Substitutions in a nanobody against a PaaD-like protein

The target is a PaaD-like protein (DUF59) from Arcticibacter.

Target sequence: MKEFDIRDQSSFKELEIIENLRTVLDPELQINVIDMGLIYHIDLSEELRIRIEMTLSSSHCPMGEAILQSVKNCLEEAYPGYEVVVDLVWEPNWTYENITEEGRRQLGR

Starting nanobody, numbered sequentially rather than by an antibody scheme: EVQLVESGGGLVQAGESLRLSCAASGSNLNIRLAGWYRQPPGKQREGVAAITNGGTIAYAESVKGRFAISKANAKNTVYLQMNSLRPEDTAVYYCKVLERRVVYWGQGTQVTVSS

Backbone model:
């Protein structure tokens, strides 16, 4: 059983969001966007708004728009009535070090 | 369809413990997140504790160190061990489960902590 220190407000919705996002796969590696380390920030500071800061594994990923739209669609379905905004960021750059322990296990590492 | 059965609530004195149980029924369940929420008298429902399928755990700051969430996967059951109870923990406690992509709520169990 694993525990971690979650910061105050909205912690539980953030965890729900993370688990929903585990259903969204990166199409090249077939690893979910959470375990790929693509999600940088989940902002719940505004009422009825979910803002996701995320990146892509490559700046020239041809499926990049599809991944972003899949994240947006996933959360809109899970949270009707919420405005979902997905912002693509490149800083810090994604590296293989972003991949979680579970993601590395699926890759055979 | 998932059905949630909560148990373990009751009346206790401050400083005592209770253990809540939430059993999910159904076939081929894929429970991704399970947790406990509570609604104190006259207040909005608030999150208490959650656990994911992978074992990640979250607690509300007000219960950290006093409450412990756990699960028994073979029984599709999540537990909330509540220690060092205080009158302000008085609330109806609800189980919440994210099964695949659908959220289910239990009917609630009353916990009353007297001073």
């Amino acid at each position: 059983m694993k525990e971690f220190d979650i910061r105050d407000q909205s912690s539980f919705k953030e965890l729900e969001i993370i688990e929903n996002l585990r259903t969204v796969l990166d199409p090249e590696l077939q690893i979910n966007v959470i375990d790929m380390g693509l999600i940088y920030h989940i902002d719940l500071s505004e009422e009825l708004r979910i803002r996701i800061e995320m990146t892509l594994s490559s700046s020239h990923c041809p499926m990049g728009e599809a991944i972003l739209q899949s994240v947006k669609n996933c959360l809109e379905e899970a949270y009707p009535g919420y405005e979902v905004v997905v912002d693509l960021v490149w800083e810090p750059n994604w590296t293989y070090e972003n991949i979680t322990e579970e993601g590395r296990r699926q890759l055979g590492r | 369809e998932v059905q949630l059965v909560e148990s373990g609530g009751g009346l206790v004195q401050a400083g005592e413990s209770l253990r809540l149980s939430c059993a999910a029924s159904g076939s081929n369940l894929n429970i991704r997140l399970a947790g406990w929420y509570r609604q104190p008298p006259g207040k909005q429902r608030e999150g208490v504790a959650a656990i994911t399928n992978g074992g990640t755990i979250a607690y509300a700051e007000s219960v950290k160190g006093r409450f412990a969430i756990s699960k028994a996967n073979a029984k599709n059951t999540v537990y909330l061990q509540m220690n060092s109870l205080r009158p302000e923990d008085t609330a109806v406690y609800y189980c919440k489960v994210l099964e695949r992509r659908v959220v289910y709520w239990g009917q609630g169990t009353q916990v009353t902590v007297s001073s």

All structures and binding outcomes here are computed predictions, and none has been measured experimentally.

The first candidate is N28G, in the binder's CDR1. The starting design cannot be placed reliably on the target, so N28 has no contacts to describe. For N28G, predicted binding is much higher, and it becomes the current lead. G28 makes no consistent target contact, so any explanation is indirect: glycine may allow a loop shape that positions its neighbors better.

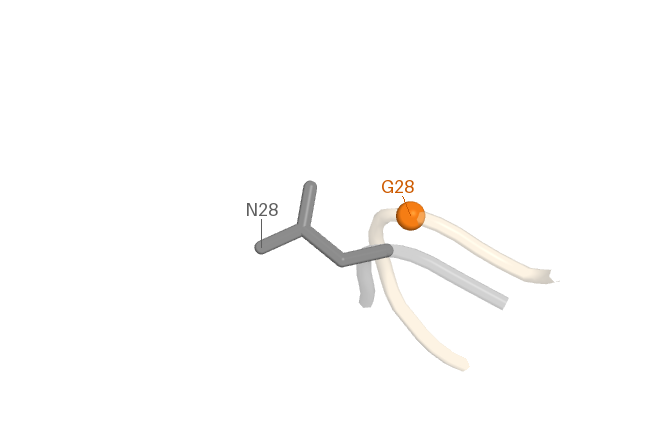
Close-up of N28G with no target residue near enough to draw; in the close-ups, the old side chain is gray, the new one orange and target residues blue. In every panel, a dashed line is a polar contact in that particular model; the discussion ignores those that don't recur across predictions.

Next is A58F in CDR2, where the alanine only grazes target F12 and L15. Relative to the current lead, A58F sharply lowers predicted affinity. F58 rests against target F4, I6 and L15, but the binder shifts. It gains contacts with target F12 and R7 while losing the backbone hydrogen bond from its G47 to target Q9 and the contact from its T52 to L15. The ring probably cannot fit without displacing the binder.

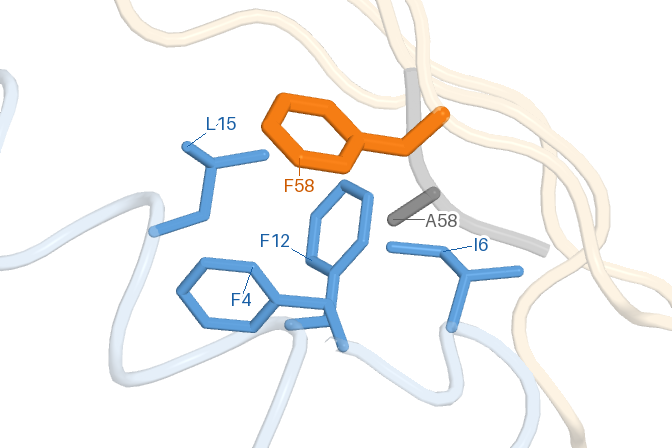
A58F, shown with target F4, I6, F12 and L15.

L98R changes a CDR3 leucine that lies against target E19. This substitution is expected to weaken binding greatly. No reliable pose emerges, although arginine beside a glutamate looks attractive on paper. The site may need compact nonpolar packing more than an opposite charge.

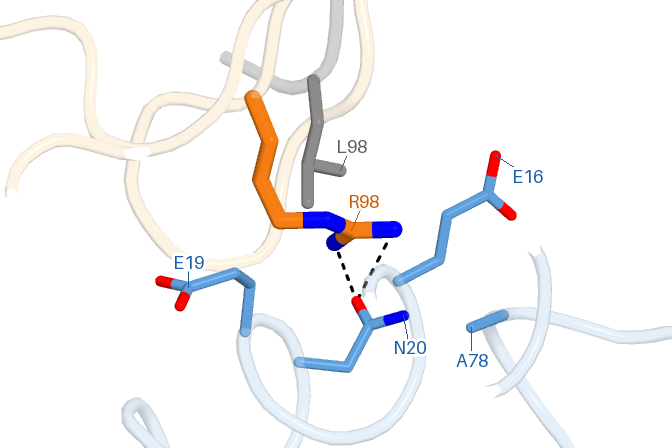
L98R, shown with target E16, E19, N20 and A78.

R32D replaces a CDR1 arginine that leans on target T23. Binding of this variant is predicted to be far weaker than the current lead's. D32 sits against target E19, bringing two negative charges together, and the binder's G47 loses its hydrogen bond to Q9, while its Y37 gains contact with F12. Losing the arginine's reach to T23 probably hurts, with repulsion adding to the cost.

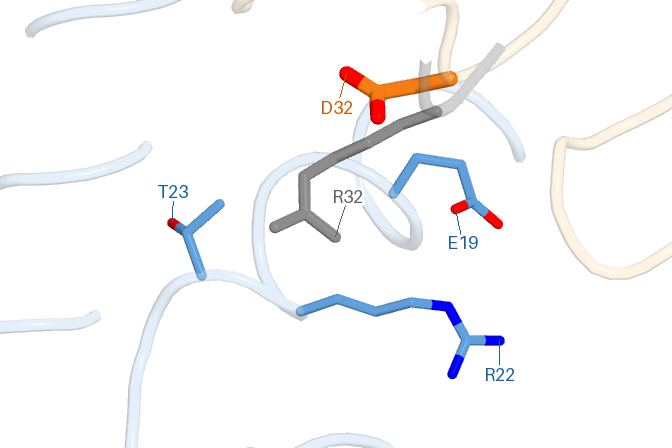
R32D, shown with target E19, R22 and T23.

G55D alters a CDR2 glycine that has no lasting contact with the target. The modelled interaction is better than the current lead's, so N28G+G55D takes over. D55 makes no lasting contact either, which leaves the gain unexplained by the contacts.

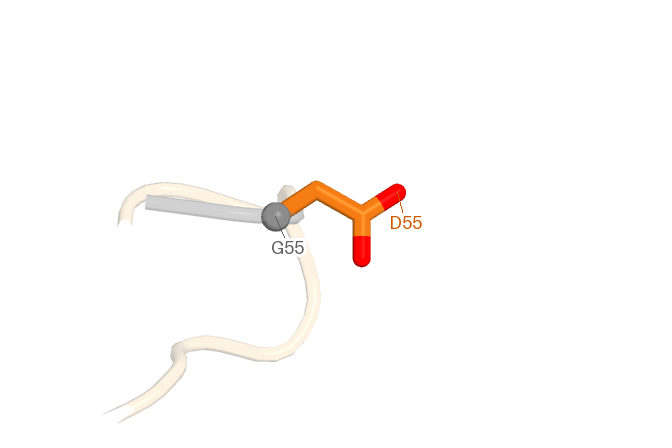
G55D, with no target residue near enough to draw.

L98E returns to the binder leucine resting on target E19. For L98E, computed binding is much lower. E98 only brushes target N20, and the surrounding contacts rearrange: binder R32 and L33 engage E19 but let go of T23 and L15, respectively. Since both charges fare badly at position 98, the leucine's nonpolar bulk is likely what matters.

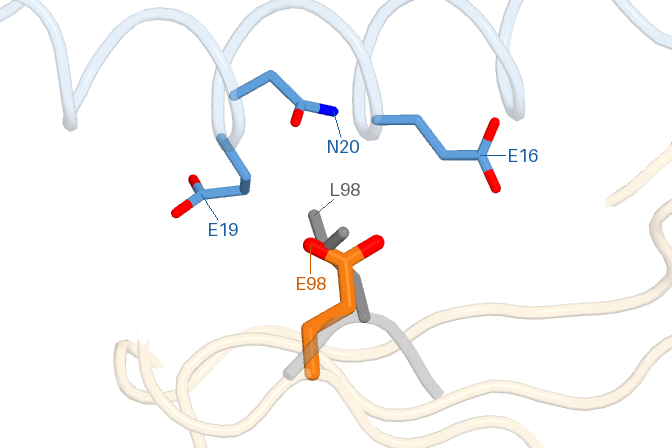
L98E, shown with target E16, E19 and N20.

L33I swaps a CDR1 leucine nestled against target L15 and E16 for its isomer. Against the current lead, it greatly reduces predicted affinity. The variant cannot be placed with confidence. Isoleucine is similarly hydrophobic but branches nearer the backbone, which may spoil a close fit or disturb the loop.

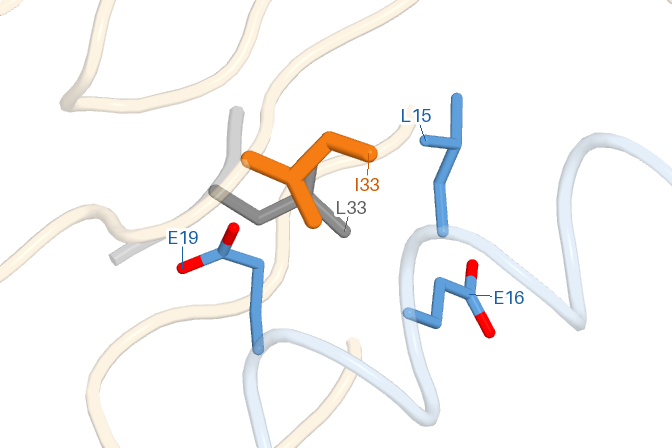
L33I, shown with target L15, E16 and E19.

R101H changes a CDR3 arginine that hydrogen-bonds to target T23, lies against T23 and C74, and forms a salt bridge with E77. The substitution is expected to cost a great deal of affinity. No dependable pose remains. Histidine is shorter and mostly neutral, so it probably cannot span these partners or pair with E77.

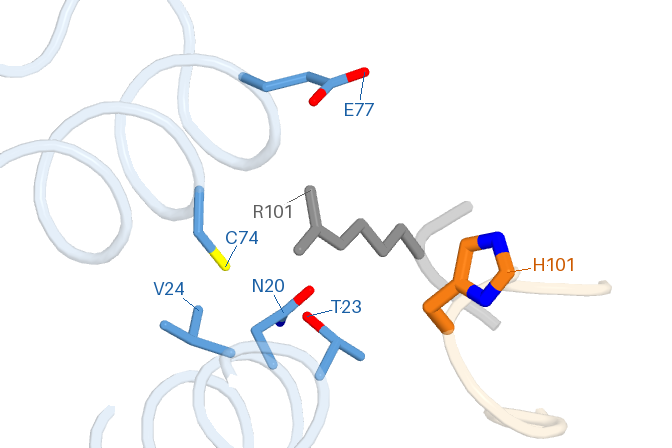
R101H, shown with target N20, T23, V24, C74 and E77.

T52K replaces a CDR2 threonine that touches target L15 and E19. This variant's predicted binding is far weaker than the current lead's. Its position on the target becomes uncertain. Lysine could in principle pair with E19, but it may be too long for a spot that threonine fills snugly.

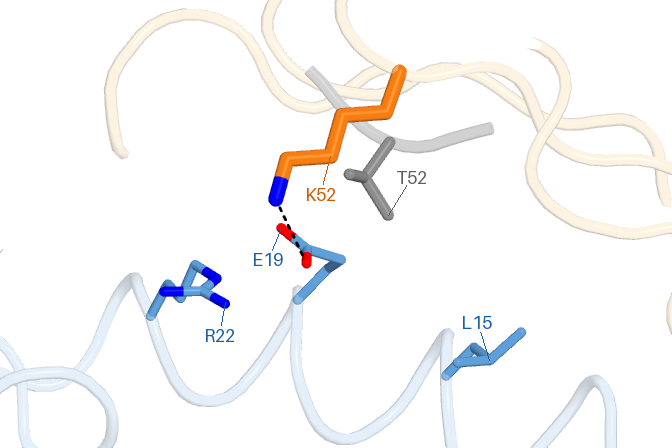
T52K, shown with target L15, E19 and R22.

Y59F removes the hydroxyl from a CDR2 tyrosine that lightly touches target I6 and F12. The modelled interaction is much worse than the current lead's. F59 makes a backbone-to-backbone hydrogen bond with I6, and binder A58 meets target F4. However, binder A60 leaves F12, and binder E61 comes close to target D5, a like charge. That rearrangement may cost more than the new bond provides, though the hydroxyl's role is unclear.

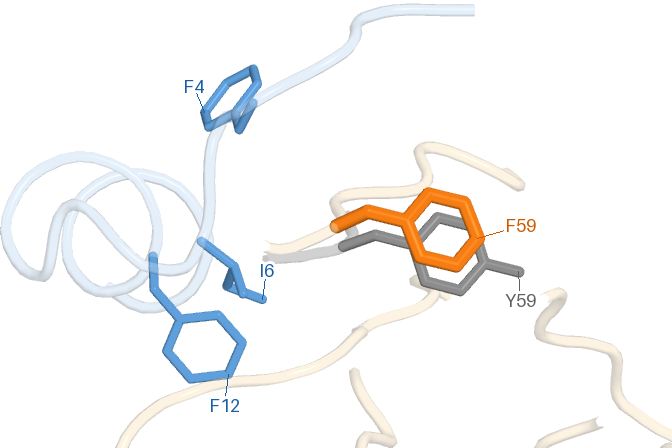
Y59F, shown with target F4, I6 and F12.

R32N revisits the CDR1 arginine, which in the current lead lies across both target E19 and T23. For R32N, predicted binding is much lower. N32 scarcely reaches E19 and misses T23. Elsewhere, binder Y37 gains a hydrogen bond to target E16 and binder T56 loses contact with F4. Asparagine is neutral, so repulsion alone is unlikely to explain the results at this position.

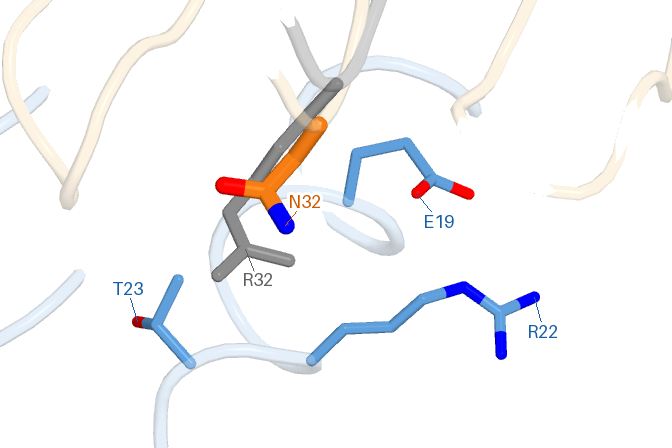
R32N, shown with target E19, R22 and T23.

R101V puts valine in place of the arginine that engages target T23, C74 and E77. Compared with the current lead, it steeply lowers computed affinity. The model finds no convincing pose, plausibly because a short nonpolar side chain supplies neither the hydrogen bond nor the salt bridge.

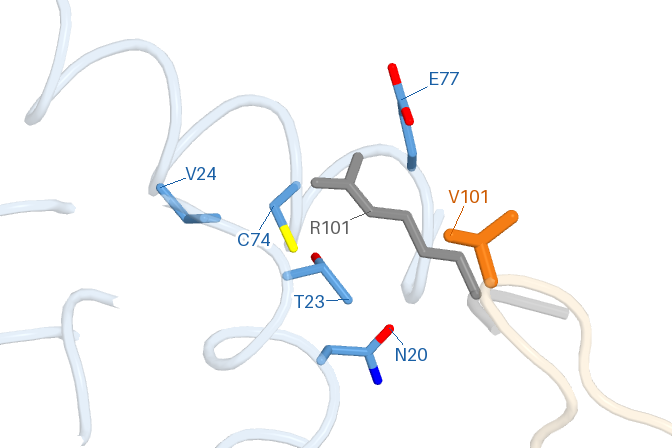
R101V laid onto the earlier design's pose, with target N20, T23, V24, C74 and E77.

R101Q tries glutamine at that same contact with target T23, C74 and E77. It is expected to reduce affinity greatly. Again the pose is unreliable. Glutamine can donate hydrogen bonds, which suggests that polarity is insufficient without arginine's length and charge.

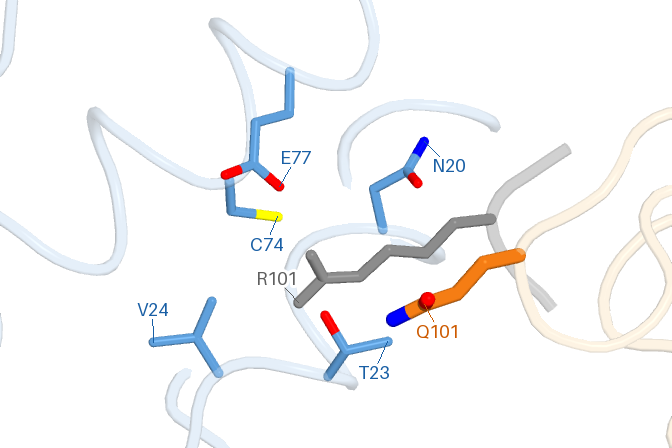
R101Q, shown with target N20, T23, V24, C74 and E77.

R101I exchanges the arginine spanning target T23, C74 and E77 for isoleucine. Binding of this variant is predicted to be far weaker than the current lead's. It too lacks a trustworthy pose, so added hydrophobic bulk apparently cannot replace the arginine's combination of packing and polar bonds.

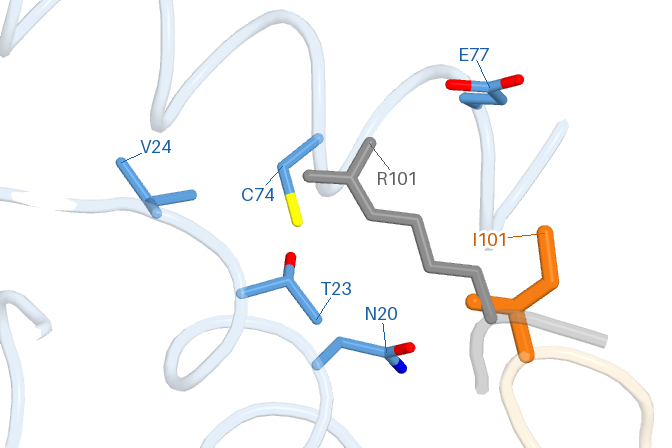
R101I, shown with target N20, T23, V24, C74 and E77.

R32K keeps the positive charge where the binder's arginine covers target E19 and T23. The modelled interaction is much poorer than the current lead's. K32 just skims E19 and misses T23, while binder Y37 replaces binder A60 against target F12. All three replacements lose T23, suggesting that arginine's reach and broad, flat tip matter beyond its charge.

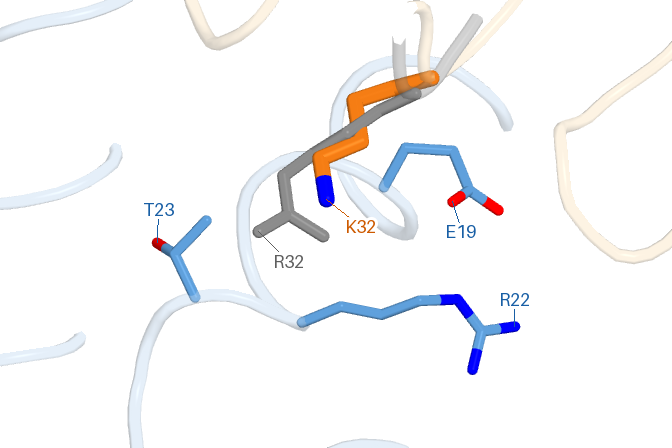
R32K, shown with target E19, R22 and T23.

A58L enlarges the CDR2 alanine, which in the current lead touches target I6. For A58L, predicted binding is higher, and N28G+G55D+A58L becomes the current lead. L58 settles against target S11, F12 and L15, although binder A60 loses contact with F12. Leucine seems large enough to cover this mostly hydrophobic patch and flexible enough to fit without moving the binder.

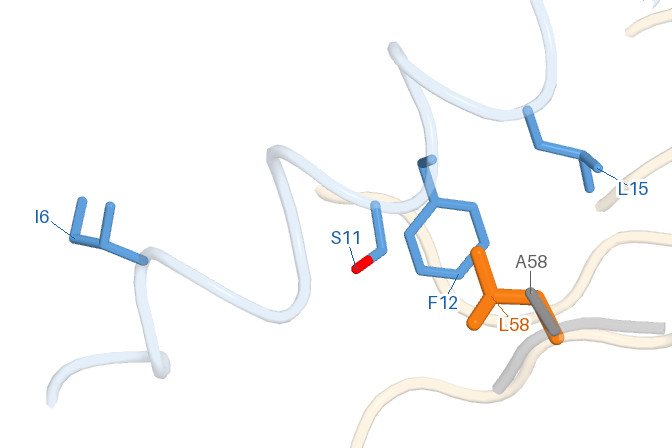
A58L, shown with target I6, S11, F12 and L15.

L58Y replaces that leucine, now lying on target S11, F12 and L15, with tyrosine. Relative to the current lead, it sharply lowers predicted affinity. Like phenylalanine, Y58 contacts target F4, I6 and L15, and the binder shifts. Binder Y37 gains F12, but G47 loses its hydrogen bond to Q9, and T52 loses both L15 and E19. Two aromatic rings behaving alike point to a limit on size or shape.

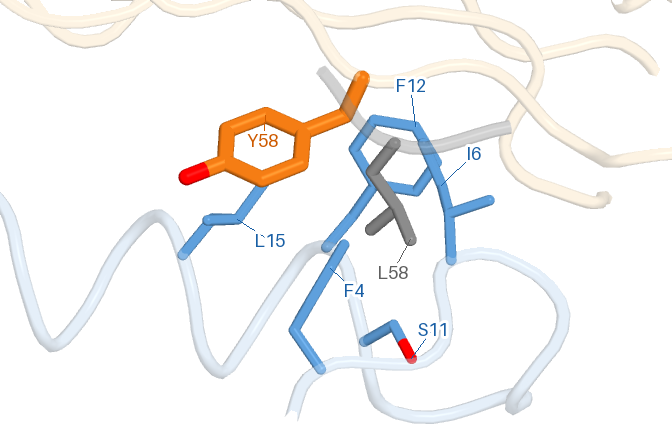
L58Y, shown with target F4, I6, S11, F12 and L15.

The best design overall is N28G+G55D+A58L, which has a confidently modelled interface and is predicted to bind far better than the start.

Final sequence: EVQLVESGGGLVQAGESLRLSCAASGSGLNIRLAGWYRQPPGKQREGVAAITNGDTILYAESVKGRFAISKANAKNTVYLQMNSLRPEDTAVYYCKVLERRVVYWGQGTQVTVSS

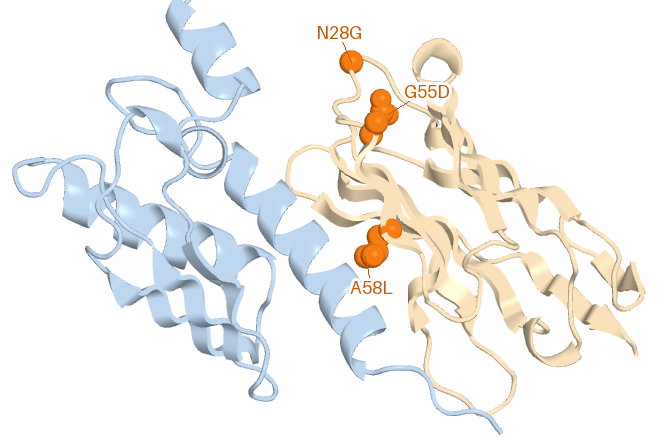
The whole final complex, with the target pale blue, the binder pale orange and the side chains that differ from the start as orange spheres.

On this largely helical face of the target, the predictions favor compact, closely fitting side chains around F12 and L15. Binder L58 covers S11, F12 and L15, A50 meets F12, L33 lies against L15 and E16, and T52 against L15 and E19. Binder L98 adds nonpolar packing on E19. Around target T23, they favor arginine at both binder positions 32 and 101, with R101 hydrogen-bonding to T23, touching C74 and pairing with E77.

The model also shows a salt bridge from binder K96 to target E16, and backbone hydrogen bonds from framework G47 and E61 to target Q9 and D8, with E61 close to D8's like charge. Those binder positions, like A50, are untested. Away from the contacts, the predictions favor glycine at 28 and aspartate at 55.

They weigh against aromatic rings at 58, either charge at 98, lysine at 52, and even the conservative L33I, Y59F and R32K. Although the target's face is acidic, the predictions favor side chains that fit it over simply adding positive charge.